Substitutions at the interface between an antibody Fv and the toxin PirA

Target, JHE-like toxin PirA from Pseudomonas aeruginosa (possibly one domain of it): MEEKNSETQLIDRDADQVVSESPQGEKSVMQVRADLMVPAHQSAQGARWDTPIIPEIHPSYYVSNSGPADIVRAIFYWSHSFTSKWFEYSDVTVARGATERLSAPGNSLYYSKVVVFNDTDKPAYVSVSVAR
Starting antibody Fv, heavy chain (HC) then light chain (LC): VH: EVKLVESGGGLVAPGGSLKLSCAASGFTFSYYEMSWVRQTPEKRLEWVAYIIAVGSYIYYPDTVKGRFTISRDNAKNTLYLQMSSLKSEDTAIYYCIRLARNDYYWGQGTTLTVSS VL: DVLMTQTPLSLPVSLGDQASISCRSSQTLENDDGEIYLEWYLQKPGQSPKLLIYRVSNRYSGVPDRFSGSGSGTDFTLKISRVEAEDLGVYYCFQAHDFKATFGGGTKLEIK

The predicted pose of the binder on its target:
């Protein structure tokens, strides 16, 4: 199996994709932030994928921290078609200069997002990419 | 076309047990979270059980927890509600629900009457 | 638990009237993304409830434009601009912010 390396190259854009559309006109949208700045003492969404009609296997992600913040925490959240509440599946801490794999569950999901938390006094420059 | 057909309702004495079934067709059953909702004679709607597509997360409100068990058989496209220790307040029409945000699909219902 | 309080319990109307039904939640229904999953259902006699409005204000497929939903925070309203005979029945609001999903007590829309 060839390793996908397109996500590890320099990518300076968000990528949105329509995957499906509900009978009410809702669309499946995937976002992955290759160039994310998380301000000190804040958080930001690094990835989001909504598959509201046909559930999909949602990917794991690589999360890189370029600093200057010394550490960030990334959390994989998922949600149901029944509730609007978000549930944590996994998390990683990502030291300055490191890349960590943030695991997704192996079952089909309707919704997922990755949120990066910066509890430090410095901004965090973070890259999120699909792991495979 | 989507169909949800509930069955197994009837008359049961207090303290008794009954198992409801919901046969699903016209869609890929294993993709969907499912639920049971009941409607009392007073026309109140109450959520009574929830199960995710693979069956590993299950939720009950306190009113039925310990007495009701939701389950599913994805190979048979069937949702179940096993009810025990039945009380008169469990008398209701029980609906099988296919869950999808903004597109819940309701069955026609099956009636449980708990009476001496 | 989230209490959903509907008013009025009964709403007598003449055909062609405007109708307004209120639903109030005991707490905010907003999730972390600012979305509000508040729905309205109509149940006609002998039928299961049918979805009318989702996410506060979006009409479900096939629902006439005389139905409109609005609201924010804890206060939500369903309006029917001109009541027709097919609109009669019991209206329910519904929330599923958390697994403890709850319905309002219902509002019966009926002819005077």
């Amino acid at each position: 199996m060839e390793e996908k390396n397109s996500e590890t190259q320099l990518i300076d854009r968000d990528a949105d994709q329509v995957v499906s559309e509900s009978p009410q006109g809702e669309k499946s949208v995937m976002q992955v932030r290759a160039d994310l700045m998380v301000p000190a003492h804040q958080s930001a969404q690094g990835a989001r994928w909504d598959t509201p009609i046909i559930p999909e296997i949602h990917p794991s992600y690589y999360v890189s921290n370029s600093g200057p913040a010394d550490i960030v925490r990334a959390i994989f959240y998922w949600s149901h078609s029944f509730t609007s509440k978000w549930f944590e599946y996994s998390d990683v801490t990502v030291a300055r200069g490191a890349t960590e794999r943030l695991s997704a569950p192996g079952n089909s999901l309707y919704y997922s997002k990755v949120v990066v938390f910066n509890d430090t006094d410095k901004p965090a420059y973070v890259s999120v990419s699909v792991a495979r | 076309e989507v169909k949800l057909v509930e069955s197994g309702g009837g008359l049961v004495a207090p303290g008794g047990s009954l198992k409801l079934s919901c046969a699903a067709s016209g869609f890929t059953f294993s993709y969907y979270e499912m639920s049971w909702v009941r409607q009392t004679p007073e026309k109140r709607l109450e959520w009574v059980a929830y199960i995710i597509a693979v069956g590993s997360y299950i939720y009950y409100p306190d009113t039925v927890k310990g007495r009701f068990t939701i389950s599913r058989d994805n190979a048979k496209n069937t949702l179940y509600l096993q009810m025990s220790s039945l009380k008169s307040e469990d008398t209701a029409i029980y609906y099988c629900i296919r869950l999808a945000r903004n597109d819940y699909y309701w069955g026609q219902g099956t009636t449980l009457t708990v009476s001496s | 638990d989230v209490l959903m309080t509907q008013t009025p319990l009964s709403l007598p109307v003449s055909l062609g009237d405007q109708a307004s039904i209120s639903c109030r939640s005991s707490q905010t229904l907003e999730n972390d993304d600012g979305e509000i999953y508040l729905e309205w259902y109509l149940q006609k006699p002998g039928q299961s409830p049918k979805l009318l409005i989702y996410r506060v204000s979006n009409r479900y497929s096939g629902v006439p434009d005389r139905f409109s939903g609005s609201g924010s925070g804890t206060d939500f309203t369903l309006k029917i601009s001109r009541v027709e005979a097919e609109d009669l029945g019991v209206y329910y609001c519904f929330q599923a912010h958390d697994f403890k999903a709850t319905f309002g007590g219902g509002t019966k829309l009926e002819i005077k």

Structures and binding effects alike are computed here, not measured; they are plausible, but remain predictions. Numbering is sequential along each chain, and residues without an HC or LC label belong to the target.

The site centres on the loop from Ser79 to Trp86, flanked by Ile54, Pro55 and Tyr110 and by strand residues including Arg48, Tyr111 and Lys113. In the starting model, Phe82 is covered by HC Trp47, HC Tyr50, HC Leu99, LC Phe99 and LC Ala101. HC Glu33 hydrogen-bonds to His80 and Ser81, LC Asp33 forms salt bridges with Arg48 and Lys113, and LC Asp98 forms one with Lys85. The site is therefore an aromatic patch beside polar loop residues and positive charges.

The first mutant, HC Arg101Ile in CDR-H3, is expected to hurt. In the parent, Arg101 hydrogen-bonds to Ser79 and to the backbone of His80 and Thr83, and it touches Ser81, Ser84 and Tyr111. The model of Ile101 is too uncertain to read contacts from. A likely reason is that isoleucine's side chain cannot hydrogen-bond. The parent is kept.

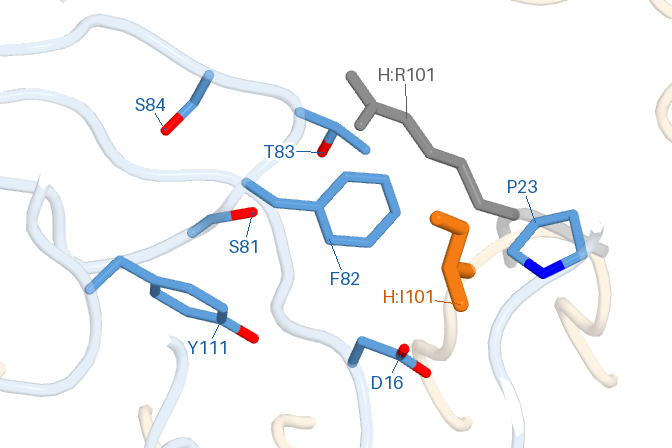
HC Arg101Ile, with the old side chain in gray, the new one in orange and target residues, including Ser81, Thr83, Ser84 and Tyr111, in blue. Throughout, dashed lines are the polar contacts of just the one model drawn; a bond that most other predictions lack is treated as absent in the text.

HC Arg101Val tests the same position with a smaller side chain, and it too is expected to hurt. The contacts at stake are the same, and valine's pose is again unclear. Like isoleucine, valine offers no polar group to replace those of arginine. The parent is unchanged.

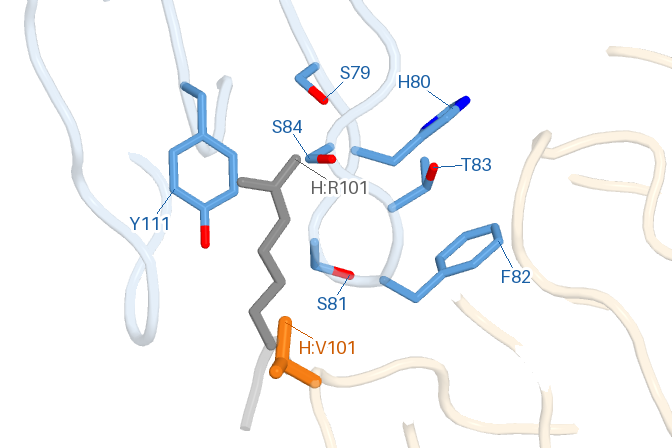
HC Arg101Val, shown with Ser79, His80, Ser81, Thr83 and Tyr111 among the target residues.

The next mutant, HC Asn102Gly + LC Asn31Asp + LC Tyr60Ala + LC Phe99Gly, is expected to hurt. In the parent, HC Asn102 hydrogen-bonds to Glu26 and, through its backbone, to Gln24. LC Asn31 bonds to the backbone of Ser84, LC Tyr60 only grazes Gln24, and LC Phe99 lies against His80, Phe82, Thr83 and Phe87. None of the new residues is placed reliably. Loss of the Phe99 ring may contribute, but the four substitutions are not separated. The parent stays.

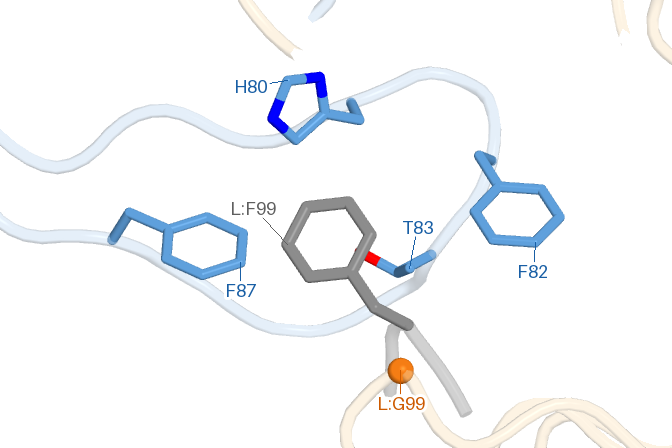
LC Phe99Gly, laid onto the parent's pose, with His80, Phe82, Thr83 and Phe87.

LC His97Tyr, a single substitution in CDR-L3, is expected to help greatly. His97 pairs backbone to backbone with Lys85; Tyr97 pairs with both Ser84 and Lys85 and also rests against Lys85. Elsewhere, LC Asn31 gains contact with Trp86 and LC Ala96 with Phe82, while HC Tyr50 loses its packing on His80 and HC Leu99 its backbone bond to Ser81. The larger aromatic side chain probably covers Lys85 better. This mutant becomes the parent.

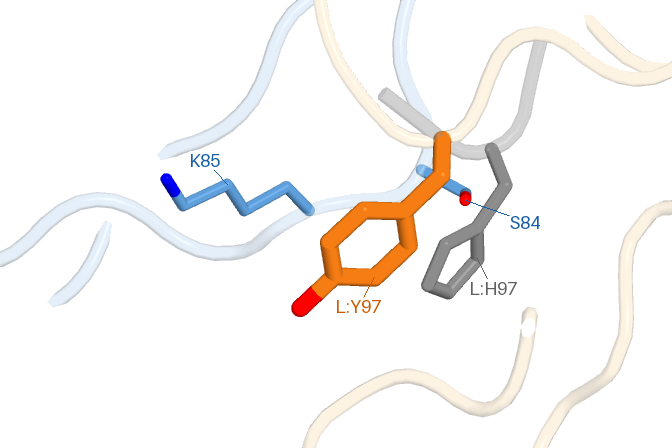
LC His97Tyr, beside Ser84 and Lys85.

HC Tyr31Asp + HC Glu33Tyr, both in CDR-H1, is expected to hurt badly. Tyr31 packs against Ile54 and Pro55 and makes a backbone hydrogen bond to Tyr110. Glu33 bonds to His80 and Ser81 and to the backbone of Ser81 and Phe82. Neither replacement has a dependable pose. A small charged aspartate seems ill suited to the nonpolar Ile54 and Pro55, though the pair cannot be untangled. The parent holds.

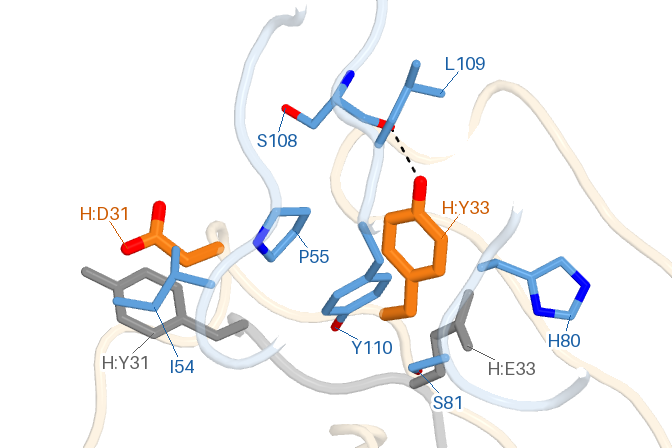
HC Tyr31Asp and HC Glu33Tyr, with Ile54, Pro55, His80, Ser81 and Tyr110 among the target residues.

For LC Asp32Ser + LC Asp33Gln + LC Ser61Trp + LC Tyr97His, the prediction is again a large loss. Asp33 has salt bridges with Arg48 and Lys113 and a hydrogen bond to Trp86. Asp32 and Ser61 make only marginal contacts, and Tyr97 is the residue just described. The new side chains cannot be placed with confidence. Uncharged glutamine cannot replace the salt bridges, which may matter, but returning to His97 may matter too. The parent remains.

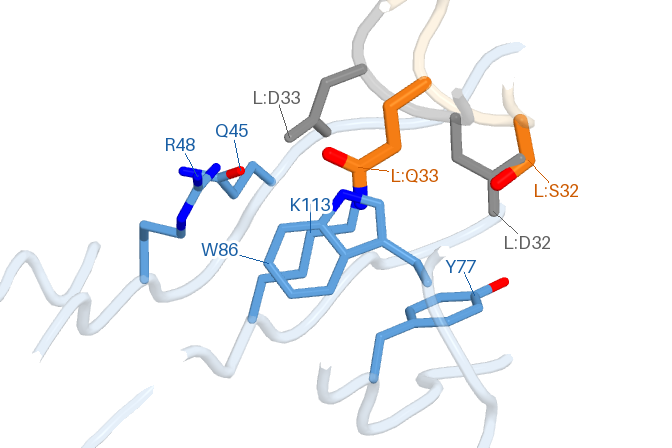
LC Asp32Ser and LC Asp33Gln, laid onto the parent's pose, with Arg48, Trp86 and Lys113 among the target residues.

HC Asn102Tyr + HC Tyr104Phe + LC Asn31Asp + LC Tyr60Phe is likewise expected to hurt badly. In the parent, HC Asn102 contacts Gln24 and Glu26, and HC Tyr104 hydrogen-bonds to the backbone of Phe82. LC Asn31 bonds to the backbone of Ser84 and touches Trp86, while LC Tyr60 packs on Gln24. With no reliable new contacts, the model does not show which substitution is to blame. The parent is retained.

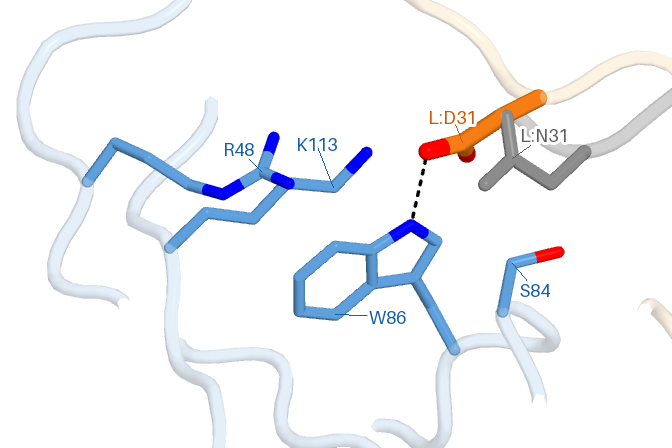
LC Asn31Asp, with Arg48, Ser84, Trp86 and Lys113.

HC Tyr104Phe + LC Tyr97His is expected to hurt. Phe104 loses the hydrogen bond to the backbone of Phe82 but packs on that residue's ring. His97 keeps its backbone pairing with Lys85 and loses both the pairing with Ser84 and the packing on Lys85. HC Arg101 also gives up its contact with Ser81, and LC Asn31 its contact with Trp86. The histidine is a plausible cause, since the opposite change alone was favorable. The parent does not change.

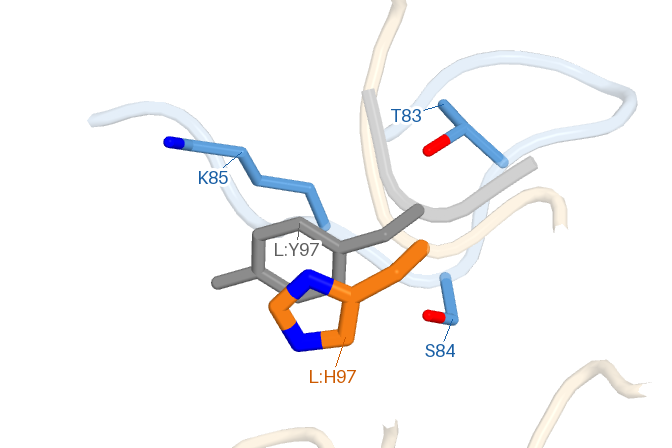
LC Tyr97His, with Thr83, Ser84 and Lys85.

HC Leu99Asp + LC Asp33Ser is expected to hurt badly. Leu99 packs on Phe82, and Asp33 holds its salt bridges with Arg48 and Lys113. Both new residues are poorly defined. The mutant puts a charge where a nonpolar side chain met an aromatic ring and removes one that faced two positive residues, so either change could be harmful. The parent is kept.

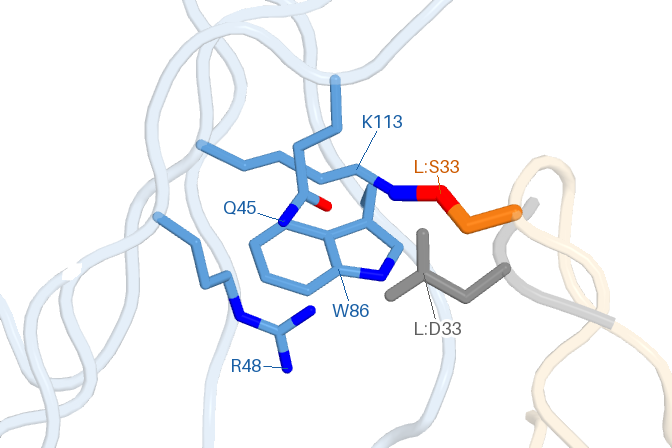
LC Asp33Ser, with Gln45, Arg48, Trp86 and Lys113.

HC Arg101Gln returns to CDR-H3, and it is expected to hurt badly. Arg101 still bonds to Ser79 and to the backbone of His80 and Thr83, and it packs on Ser81 and Tyr111. Gln101 has no trustworthy pose. Glutamine is polar but shorter and uncharged, which suggests that polarity alone is not enough here. The parent stands.

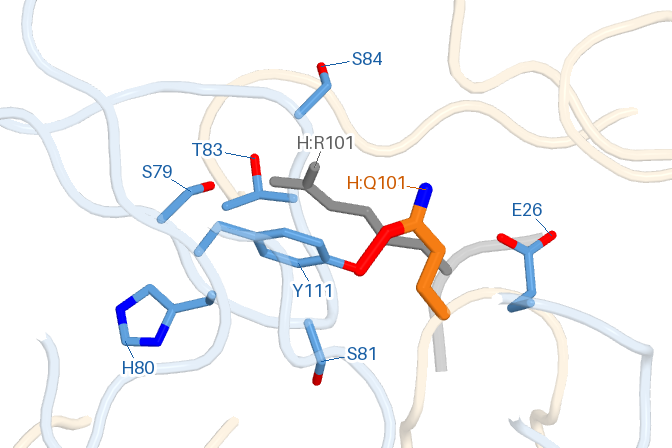
HC Arg101Gln, with Ser79, His80, Ser81, Thr83 and Tyr111 among the target residues.

HC Glu33Leu + LC Ala96Leu is another mutant expected to hurt badly. Glu33 carries the hydrogen bonds to His80, Ser81 and the nearby backbone; Ala96 packs on Phe82 and pairs through its backbone with Ser84. Neither leucine is placed clearly. Leucine's side chain cannot form the bonds of Glu33, a likely but unisolated cause. The parent continues.

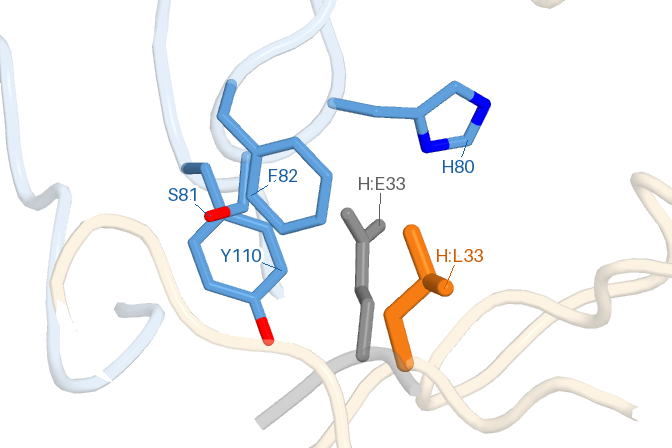
HC Glu33Leu, with His80, Ser81, Phe82 and Tyr110.

LC Tyr97Arg, made alone, is expected to hurt. Arg97 keeps backbone bonds to Ser84 and Lys85 but no longer packs on Lys85. Other contacts shift both ways: LC Asn31 gains a bond to Ser84 but loses Trp86, and HC Glu33 loses its bond to His80. Placing a positive side chain beside Lys85 is probably unfavorable. Tyr97 stays in the parent.

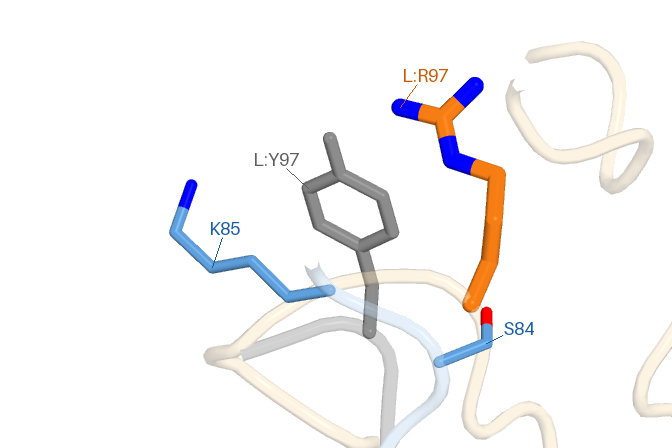
LC Tyr97Arg, beside Ser84 and Lys85.

LC Ala96Val + LC Tyr97His is expected to hurt badly. Ala96 sits on Phe82 and pairs with Ser84, next to Tyr97 on Lys85. The new contacts cannot be read. Loss of the tyrosine probably contributes; whether the bulkier valine adds harm is not isolated. The parent is unaltered.

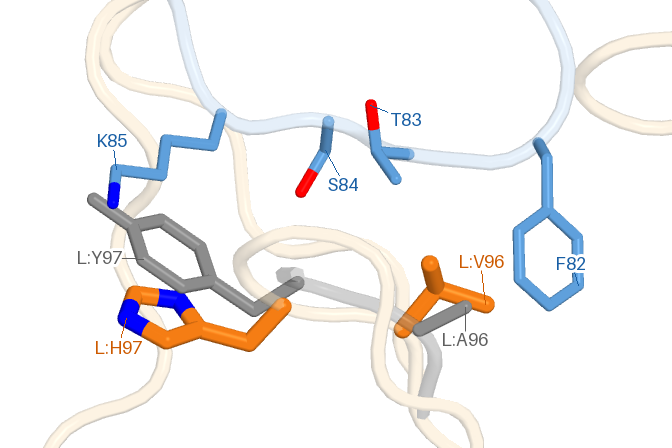
LC Ala96Val and LC Tyr97His, laid onto the parent's pose, with Phe82, Thr83, Ser84 and Lys85.

HC Tyr31Trp + HC Tyr50Leu is expected to help. Trp31 keeps the contacts with Ile54 and Pro55 and the backbone bond to Tyr110, and adds Ile53. Leu50 gives up a hydrogen bond to His80 but still packs on Phe82. Nearby, HC Ile52 gains His80, while HC Trp47 loses Phe82 and HC Arg101 comes close to the like-charged Arg48. Tryptophan's larger nonpolar surface may explain the gain, although Leu50 could share in it. This mutant is the new parent.

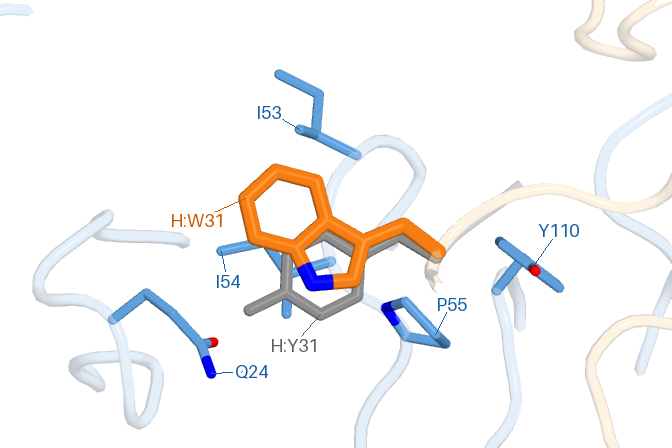
HC Tyr31Trp, with Gln24, Ile53, Ile54, Pro55 and Tyr110.

HC Val54Gly + HC Tyr104Phe + LC Tyr37Phe + LC Ala101Val is expected to help. Val54 merely grazed Asn107 and Ser108, and Gly54 has no steady contact. Phe104 loses the hydrogen bond to the backbone of Phe82 but keeps its packing there. Phe37 touches Thr83 as well as Ser84, and Val101 gains Phe82. HC Tyr59 also gains His80. Added nonpolar contact around Phe82 may be the reason, but no single substitution can be credited. This mutant is carried forward.

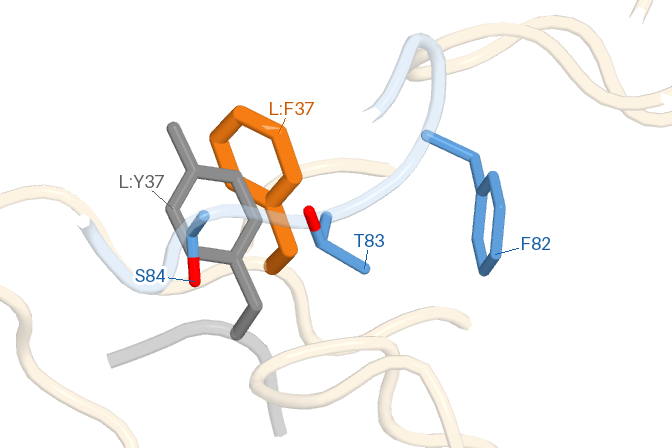
LC Tyr37Phe, with Phe82, Thr83 and Ser84.

That last mutant is the best overall, and it is predicted to be far better than the starting antibody. Its modelled interface is moderately confident.

Final design, HC then LC: VH: EVKLVESGGGLVAPGGSLKLSCAASGFTFSWYEMSWVRQTPEKRLEWVALIIAGGSYIYYPDTVKGRFTISRDNAKNTLYLQMSSLKSEDTAIYYCIRLARNDFYWGQGTTLTVSS VL: DVLMTQTPLSLPVSLGDQASISCRSSQTLENDDGEIFLEWYLQKPGQSPKLLIYRVSNRYSGVPDRFSGSGSGTDFTLKISRVEAEDLGVYYCFQAYDFKVTFGGGTKLEIK

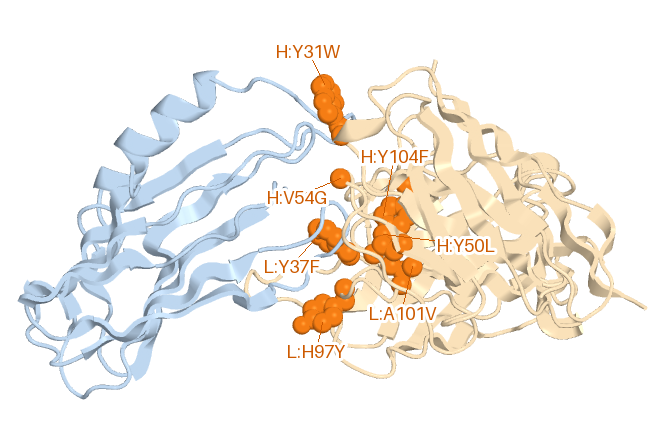
The whole final complex, with the target in pale blue, the binder in pale orange and the side chains that differ from the start as orange spheres.

For this target, the predictions favor an aromatic residue at LC 97, against Lys85: tyrosine alone outranks histidine, and arginine alone is disfavored. They favor arginine at HC 101, where isoleucine, valine and glutamine each look worse, even though the final model places Arg101 near Arg48. At HC 31, a large aromatic side chain suits Ile53, Ile54 and Pro55; tryptophan appears in a favored pair and aspartate in a disfavored one. The Phe82 patch appears to want nonpolar cover from HC 50, 99 and 104 and from LC 99 and 101. Phenylalanine at HC 104 is tolerated in the best design, though it also occurs in two disfavored mutants. Acidic residues look valuable at HC 33, for His80 and Ser81, and at LC 33, for Arg48 and Lys113, but their replacements were tested only in combinations. LC 96 is perhaps best left as alanine, with the same doubt. What to avoid, on these predictions, is positive charge beside Lys85, loss of the acidic partners, and charge facing Phe82 or the Ile54 and Pro55 surface.